# Minibinder variants against a resolvase N-terminal domain protein

The starting design was a 64-residue, three-helix minibinder that lay across a mostly helical surface of its target, a resolvase N-terminal domain protein. All structures and binding outcomes here were computed, not measured.

Target sequence: MWYNHFEVKIMTMYSIGEFGKQIGVTPQTLRNWDKRGELKPAHVSQGGTRYYSEEQRNQFLGIAGRKKPKRITIGYCRVSSNKQKDDLERQIENVKTYMIARGYQFDIIQDIGSGINYNKKGLSQLIDKITNGEIDKVVILYKDRLIRFGYELIEKLCNKYGTEIEIIDNTEKTEEQELVEDLIQIVTVFSCRLQGKRANKAKKMIKELMEDDTSQESKVAPD

Starting design: MTEEEYHDIFWVSDDEEVQLRGFIYFLKMMKERYEAGPQTPATIEAIRLSGIYIKGFEKMLAAL

This is the structural model for those sequences.
Amino acid sequence: MWYNHFEVKIMTMYSIGEFGKQIGVTPQTLRNWDKRGELKPAHVSQGGTRYYSEEQRNQFLGIAGRKKPKRITIGYCRVSSNKQKDDLERQIENVKTYMIARGYQFDIIQDIGSGINYNKKGLSQLIDKITNGEIDKVVILYKDRLIRFGYELIEKLCNKYGTEIEIIDNTEKTEEQELVEDLIQIVTVFSCRLQGKRANKAKKMIKELMEDDTSQESKVAPD
Amino acid sequence: MTEEEYHDIFWVSDDEEVQLRGFIYFLKMMKERYEAGPQTPATIEAIRLSGIYIKGFEKMLAAL
């Protein structure tokens, strides 16, 4: 069971002078706001130097003219083999109908994957979108449509990146063959990721997690 | 780093050691969960395959 959700800030940091230039106020105004609790710096060094985050900059500027990107809802649909294409089509229609009735803006990701001829790009695509922060909600017909083996992995990722999982029908049916196929699917998706070259985001996050003792969350160049 | 800390980040890491250590922990955790639960033909097979995959990834990790 995993309960530790840790959101690591990977951001540009601004000195008080730089931040003041970005938002059009003087450093003295920023010091006054800090003193009054109206806007606290993201970090204060041991020498008393104030640093502000890019999130704070964007939040301040966004108040005057919203620039928050809109995240999308994904309907994820899966069957184990090509022999189940009619079942996949019914699943897609059910998920679409549900999402239309709720007014969601959505796309569909579908997978056919089981047995010897398994092809599973859909799950990998879904996970990439979740970890890139592109998805507000994942809608699935049954809990076991996402993945039965290792559902907790996906749930943890969703919680970490602010994605909600919404299950249309909580009635669960156990399919013994689907458990094994889901294990094979997640192992194959993982194996494909081992060859990929990813940005240094996770390395920075690991390093910051290992080094953070107190309020050292943001290590950006000082003044 | 602890195995749990690797497990928390392996999916987003591009470091092969982090990826392998985290996924090995994930497979071990799931294997233990199914070993502790009701035994069906599906869980028995999933436990067996998990053991095979763990050994395979452990060999890859040792070869780094």

On the binder's first helix, Trp11 sat among target residues including Ile127, Leu157 and Phe190, while Asp8 formed a salt bridge with Lys156. The second helix presented Phe23, Phe26 and Tyr34 to a hydrophobic surface spanning Phe190 and Phe149, and the third followed the target from Glu176 to Phe190. Residues numbered above 64 belong to the target; the rest are the binder's unless stated otherwise.

## Trial 1: Tyr53Phe

Tyr53, on helix 3, rested against Leu183 and Val187. Removing its hydroxyl improved predicted binding, and the variant became the current lead. Phe53 kept both contacts and added Ile184, Met205, Ile206 and Leu209. This nonpolar pocket probably favored a ring with no polar group to bury.

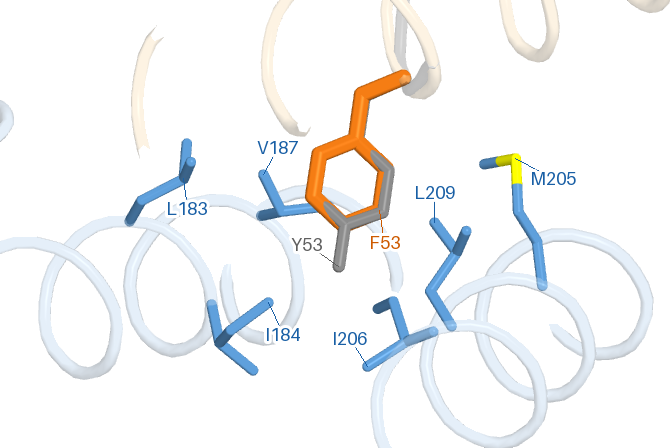
Tyr53Phe with Leu183, Ile184, Val187, Met205, Ile206 and Leu209, showing the old side chain in gray, the new in orange and target residues in blue. The close-ups each come from a single predicted structure, whose polar contacts are dashed; the description keeps to bonds found in a majority of the models.

## Trial 2: Met60Phe

Near the end of helix 3, Met60 touched Lys201 and Ala202. Predicted binding was essentially unchanged with phenylalanine, so methionine stayed. The ring also reached Arg198 and Met205, but the wider contact brought no evident benefit.

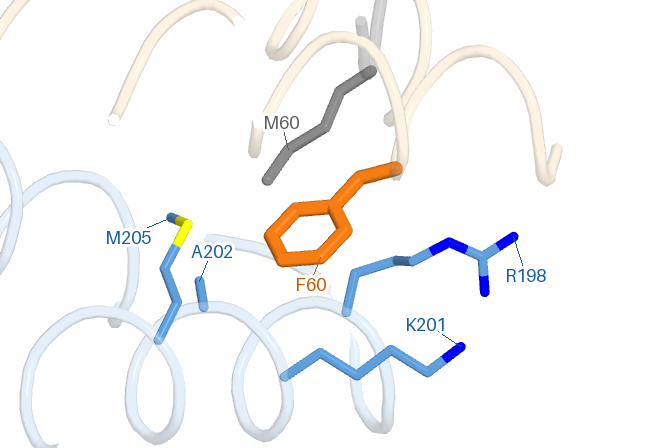
Met60Phe beside target residues Arg198, Lys201, Ala202 and Met205.

## Trial 3: Arg33Lys/Ala46Thr

Arg33 on helix 2 formed a salt bridge with Glu152, and Ala46 on helix 3 touched Leu179. Together the substitutions improved predicted binding, and both were carried forward. Lys33 preserved the salt bridge, while Thr46 reached Phe149 as well as Leu179. Threonine may have filled spare room, though neither substitution was tested alone.

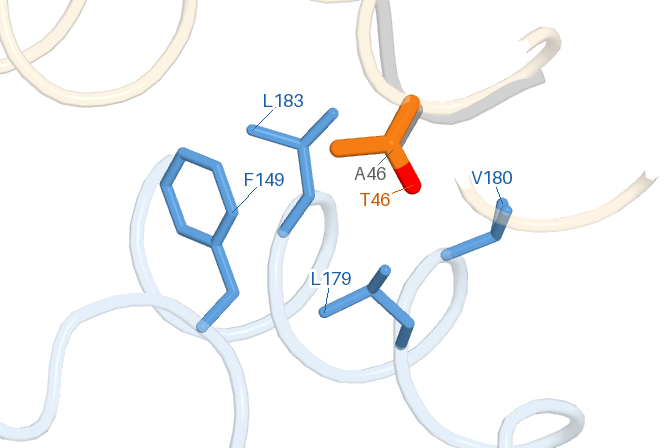
Ala46Thr among target residues Phe149, Leu179, Val180 and Leu183.

## Trial 4: Thr46Val/Met60Gln

On helix 3, Thr46 lay against Phe149 and Leu179, and Met60 against Lys201 and Ala202. Predicted binding was reduced, and neither substitution was kept. Val46 held the same neighbors and added Val180, whereas Gln60 only grazed Leu194 and Met205. Binder Glu16 also lost its interactions with Gln195 and Arg198. Poorer packing at position 60 was a plausible cause, but its effect could not be separated from that of Val46.

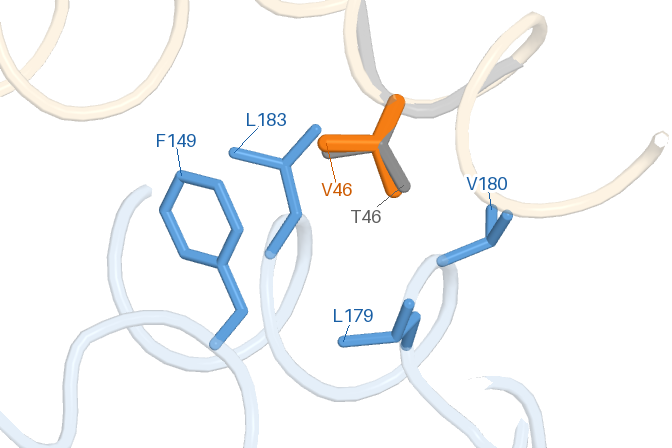
Thr46Val overlaid beside target residues Phe149, Leu179, Val180 and Leu183.

## Trial 5: Leu20Ala

Leu20, on helix 2, leaned on Leu194. Shortening it to alanine reduced predicted binding, so leucine remained. Ala20 made only a glancing contact with Phe190, and its methyl group was probably too short to cover this hydrophobic patch.

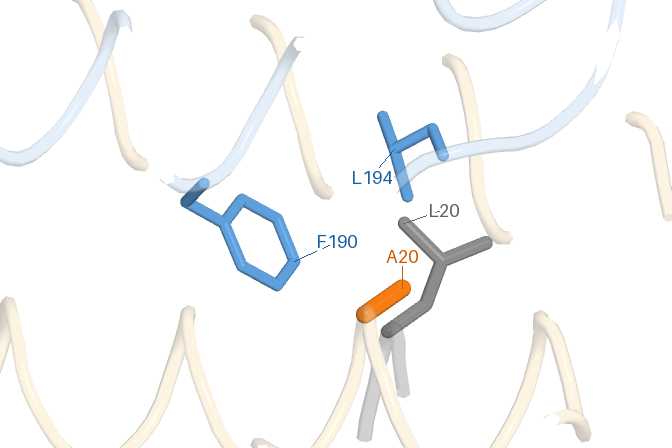
Leu20Ala near target residues Phe190 and Leu194.

## Trial 6: Trp11Leu/Phe53Tyr

Trp11 contacted Ile127, Leu153, Leu157, Ile186, Val189, Phe190 and Arg193, while Phe53 filled the pocket between Leu183 and Leu209. The pair reduced predicted binding and was set aside. Leu11 retained only Leu153, Leu157 and a backbone hydrogen bond to Arg193. Tyr53 lost Ile184, Met205 and Ile206. Trial 1 suggested that tyrosine bore part of the cost, and the smaller leucine may have added to it.

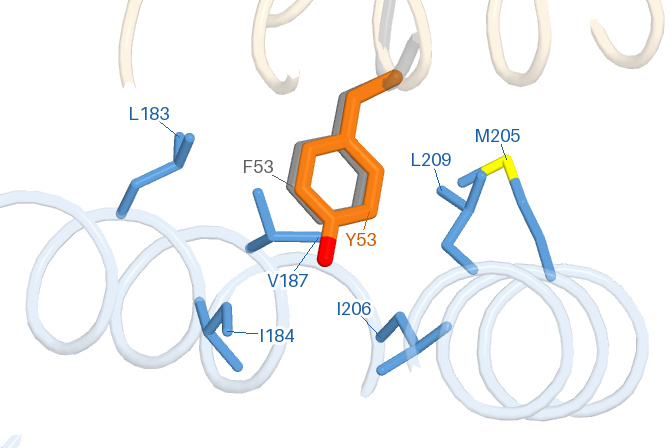
Phe53Tyr overlaid among target residues Leu183, Ile184, Val187, Met205, Ile206 and Leu209.

## Trial 7: Phe23Ile

From helix 2, Phe23 pressed against Val187 and Phe190. With isoleucine, predicted binding was reduced, and the current lead stood. Binder Ile23 touched only Phe190, and Leu20 lost contact with Leu194. The shorter, branched side chain apparently could not span the same surface as the flat ring.

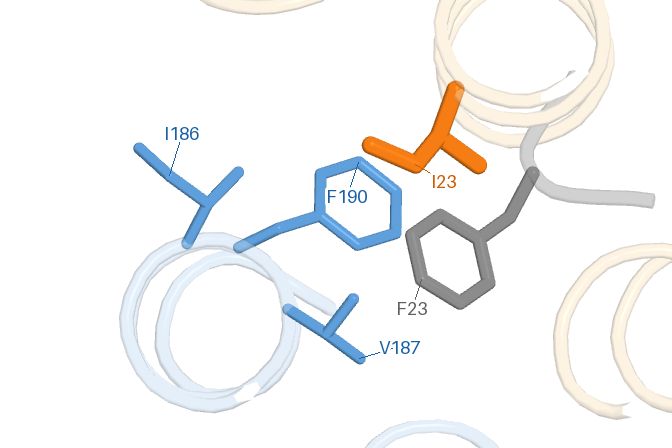
Phe23Ile beside target residues Ile186, Val187 and Phe190.

## Trial 8: Trp11Lys

Trp11 occupied the broad, largely nonpolar site around Leu157 and Phe190. Lysine there reduced predicted binding and was not adopted. It formed a hydrogen bond to Tyr161 but gave up the tryptophan's packing and placed a positive charge near Lys160. Lost hydrophobic contact, also seen with leucine, was the likely cause, perhaps compounded by repulsion.

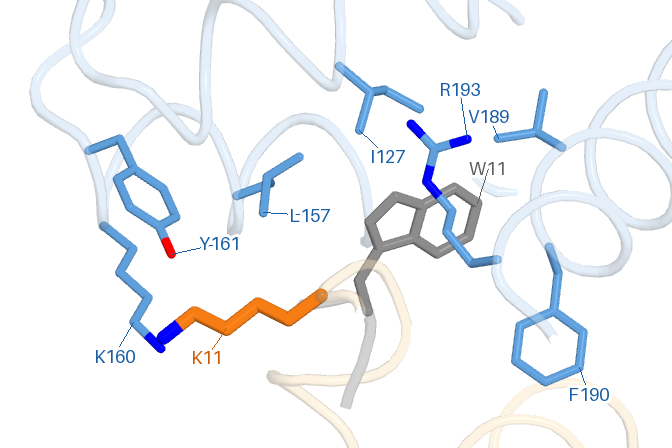
Trp11Lys with target residues including Ile127, Leu157, Lys160, Tyr161 and Phe190.

## Trial 9: Val12Tyr

Val12, on helix 1, sat against Thr131. Predicted binding was reduced by tyrosine, so valine was retained. Tyr12 lay on Lys160 and hydrogen-bonded to the backbone of target residues Ile23 and Lys156. Meanwhile, Trp11 lost Ile127 and Lys33 lost its salt bridge, suggesting that the bulky ring disturbed the binder's seating.

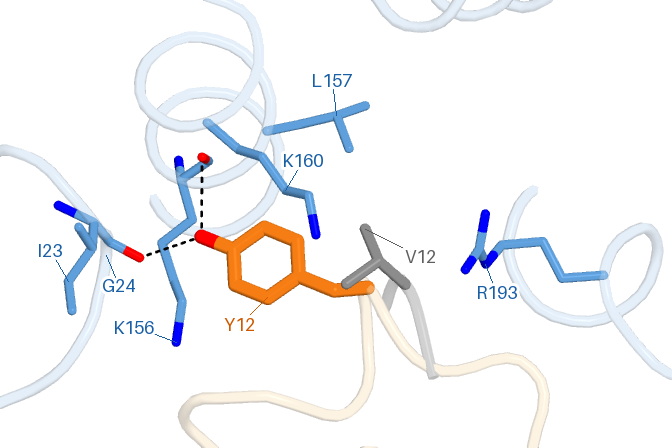
Val12Tyr overlaid near target residues Ile23, Gly24, Lys156, Leu157, Lys160 and Arg193.

## Trial 10: Arg48Lys/Phe57Tyr

On helix 3, Arg48 formed a salt bridge with Asp213, and Phe57 touched Val187, Phe190, Ala202 and Met205. This combination reduced predicted binding and was dropped. Lys48 had no lasting target contact, while Tyr57 gained a hydrogen bond to Ser191 and lost Ala202. Either the missing salt bridge or a hydroxyl in nonpolar surroundings could have been responsible.

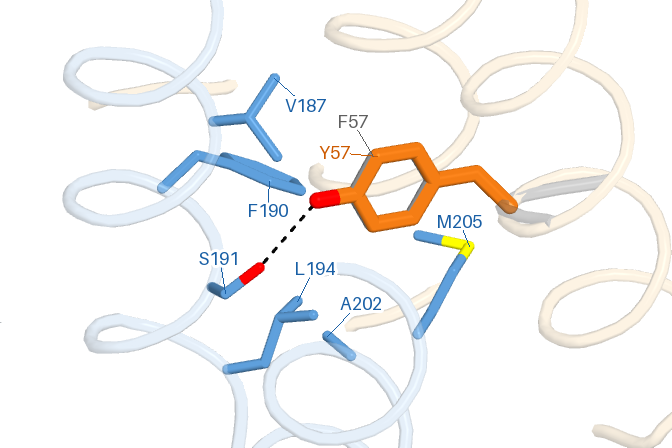
Phe57Tyr overlaid among target residues Val187, Phe190, Ser191, Leu194, Ala202 and Met205.

## Trial 11: Phe26Tyr/Phe53Tyr

Phe26 on helix 2 covered Phe149, Gly150 and Leu153, and Phe53 sat in its nonpolar pocket. Adding a hydroxyl to each reduced predicted binding, so both phenylalanines stayed. Tyr26 kept its neighbors and hydrogen-bonded to Glu152 and the Gly150 backbone. Tyr53 gained Met210 but lost Ile184, Met205 and Leu209. Because position 53 alone might have explained the result, the effect of Tyr26 remained unclear.

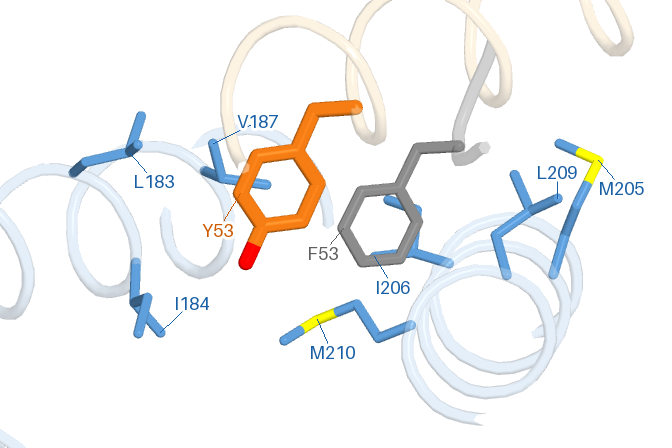
Phe53Tyr with target residues including Leu183, Val187, Ile206 and Met210.

## Trial 12: Tyr34Ala

Late in helix 2, Tyr34 rested on Phe149 and Leu179. The alanine variant had reduced predicted binding and was not kept. Ala34 made no persistent contact with the target, so the ring had probably been needed to reach these hydrophobic residues.

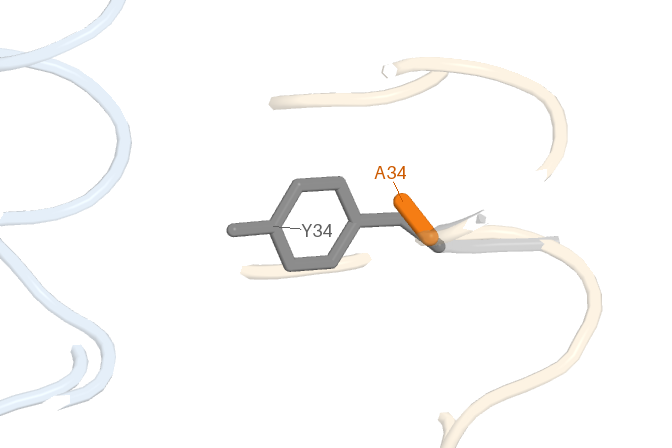
Tyr34Ala overlaid, with no target residue close enough to be drawn.

## Trial 13: Phe26Leu

The ring of Phe26 lay across Phe149, Gly150 and Leu153. Predicted binding was reduced with leucine, leaving the current lead in place. Leu26 reached only Leu153. Hydrophobicity alone seemed insufficient, perhaps because a flat ring fitted better over the glycine and its aromatic neighbor.

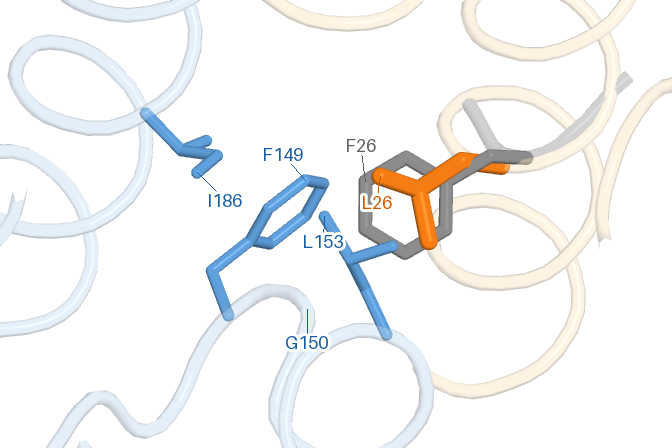
Phe26Leu beside target residues Phe149, Gly150, Leu153 and Ile186.

## Trial 14: His7Tyr

His7, on helix 1, had no stable contact with the target. Tyrosine improved predicted binding and was taken into the current lead. Tyr7 settled against Leu153 and Lys156; elsewhere, Val12 gained contact with Tyr161, and Phe26 with Ile186. The larger ring probably extended the interface over the leucine and the lysine's hydrocarbon chain.

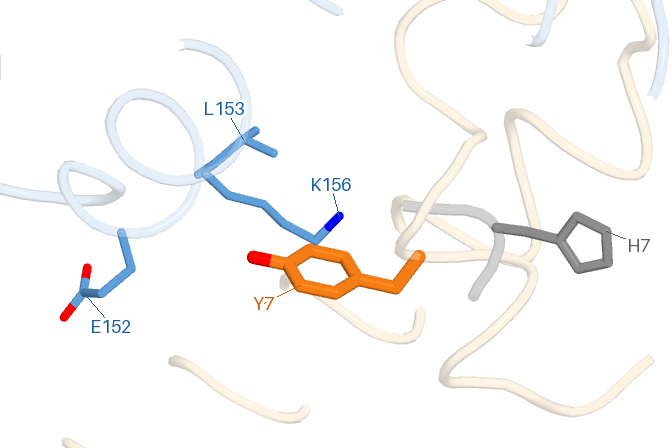
His7Tyr overlaid next to target residues Glu152, Leu153 and Lys156.

## Trial 15: Asp8Tyr/Ile9Val

On helix 1, Asp8 made a salt bridge with Lys156 and a backbone hydrogen bond to Lys160, which Ile9 only brushed. Predicted binding was greatly reduced, and the pair was discarded. Tyr8 lay against both lysines without either polar interaction, and Val9 had no consistent contact. Losing a negative charge beside the lysines was a likely cause, although the substitutions were not tested separately.

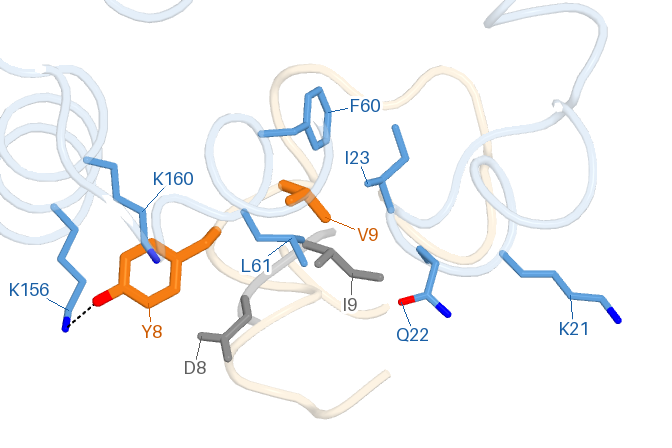
Asp8Tyr/Ile9Val with target residues Lys21, Gln22, Ile23, Phe60, Leu61, Lys156 and Lys160.

## Trial 16: Phe23Tyr

Binder Phe23 sat on Val187 and Phe190. Adding a hydroxyl greatly reduced predicted binding, so phenylalanine was kept. Tyr23 touched Phe190 and Leu194 and hydrogen-bonded to the Phe190 backbone but, like isoleucine, lost Val187. The new bond probably did not repay the cost of burying a polar group and shifting the ring.

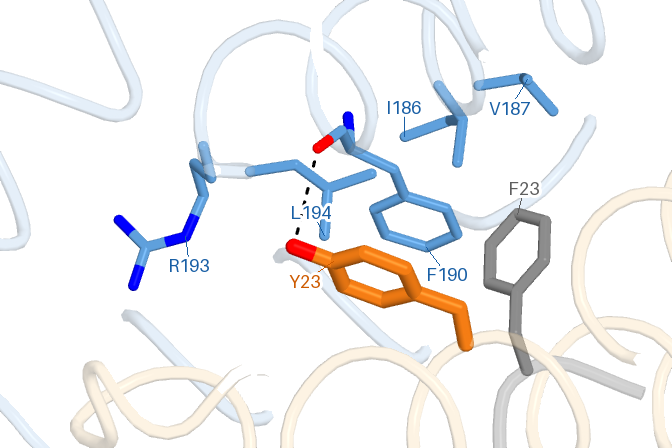
Phe23Tyr among target residues Ile186, Val187, Phe190, Arg193 and Leu194.

## Final design

The best variant came from trial 14 and carried His7Tyr/Arg33Lys/Ala46Thr/Tyr53Phe. Its predicted binding was greatly improved over the start, and its interface was modelled with confidence.

Final sequence: MTEEEYYDIFWVSDDEEVQLRGFIYFLKMMKEKYEAGPQTPATIETIRLSGIFIKGFEKMLAAL

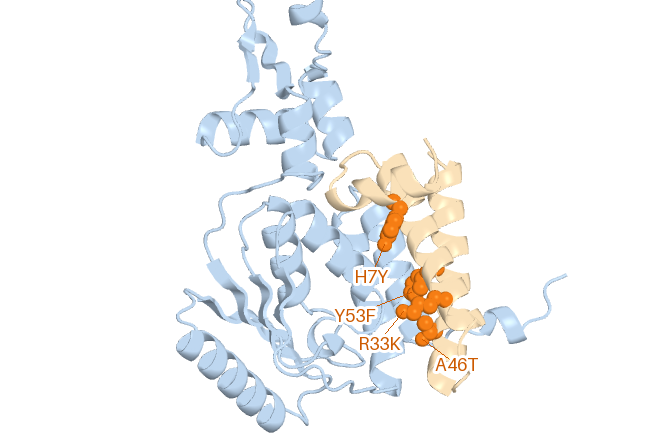
The final complex, with the target in pale blue, the binder in pale orange and the side chains that differ from the start as orange spheres.

## What this target wants from a binder

The predictions favored a broad hydrophobic face built from aromatic side chains: tryptophan at binder position 11, phenylalanine at 23, 26 and 53, and tyrosine at 7 and 34. Leu20 covered target Leu194, and compact valine suited position 12 better than tyrosine. Phe57 and Thr46 also belonged to this face, though they were tested only in paired substitutions. At the edges, the favored designs matched the target's charges, with Asp8 facing Lys156 and a basic residue at 33 facing Glu152.

The predictions argued against shrinking the side chains at 20, 23, 26 or 34, placing lysine at 11, or adding a hydroxyl at 53 and especially 23. Paired evidence also cautioned against removing the acid at 8. Extra bulk at 60 brought no clear gain, and new hydrogen bonds did not compensate when nonpolar packing was lost.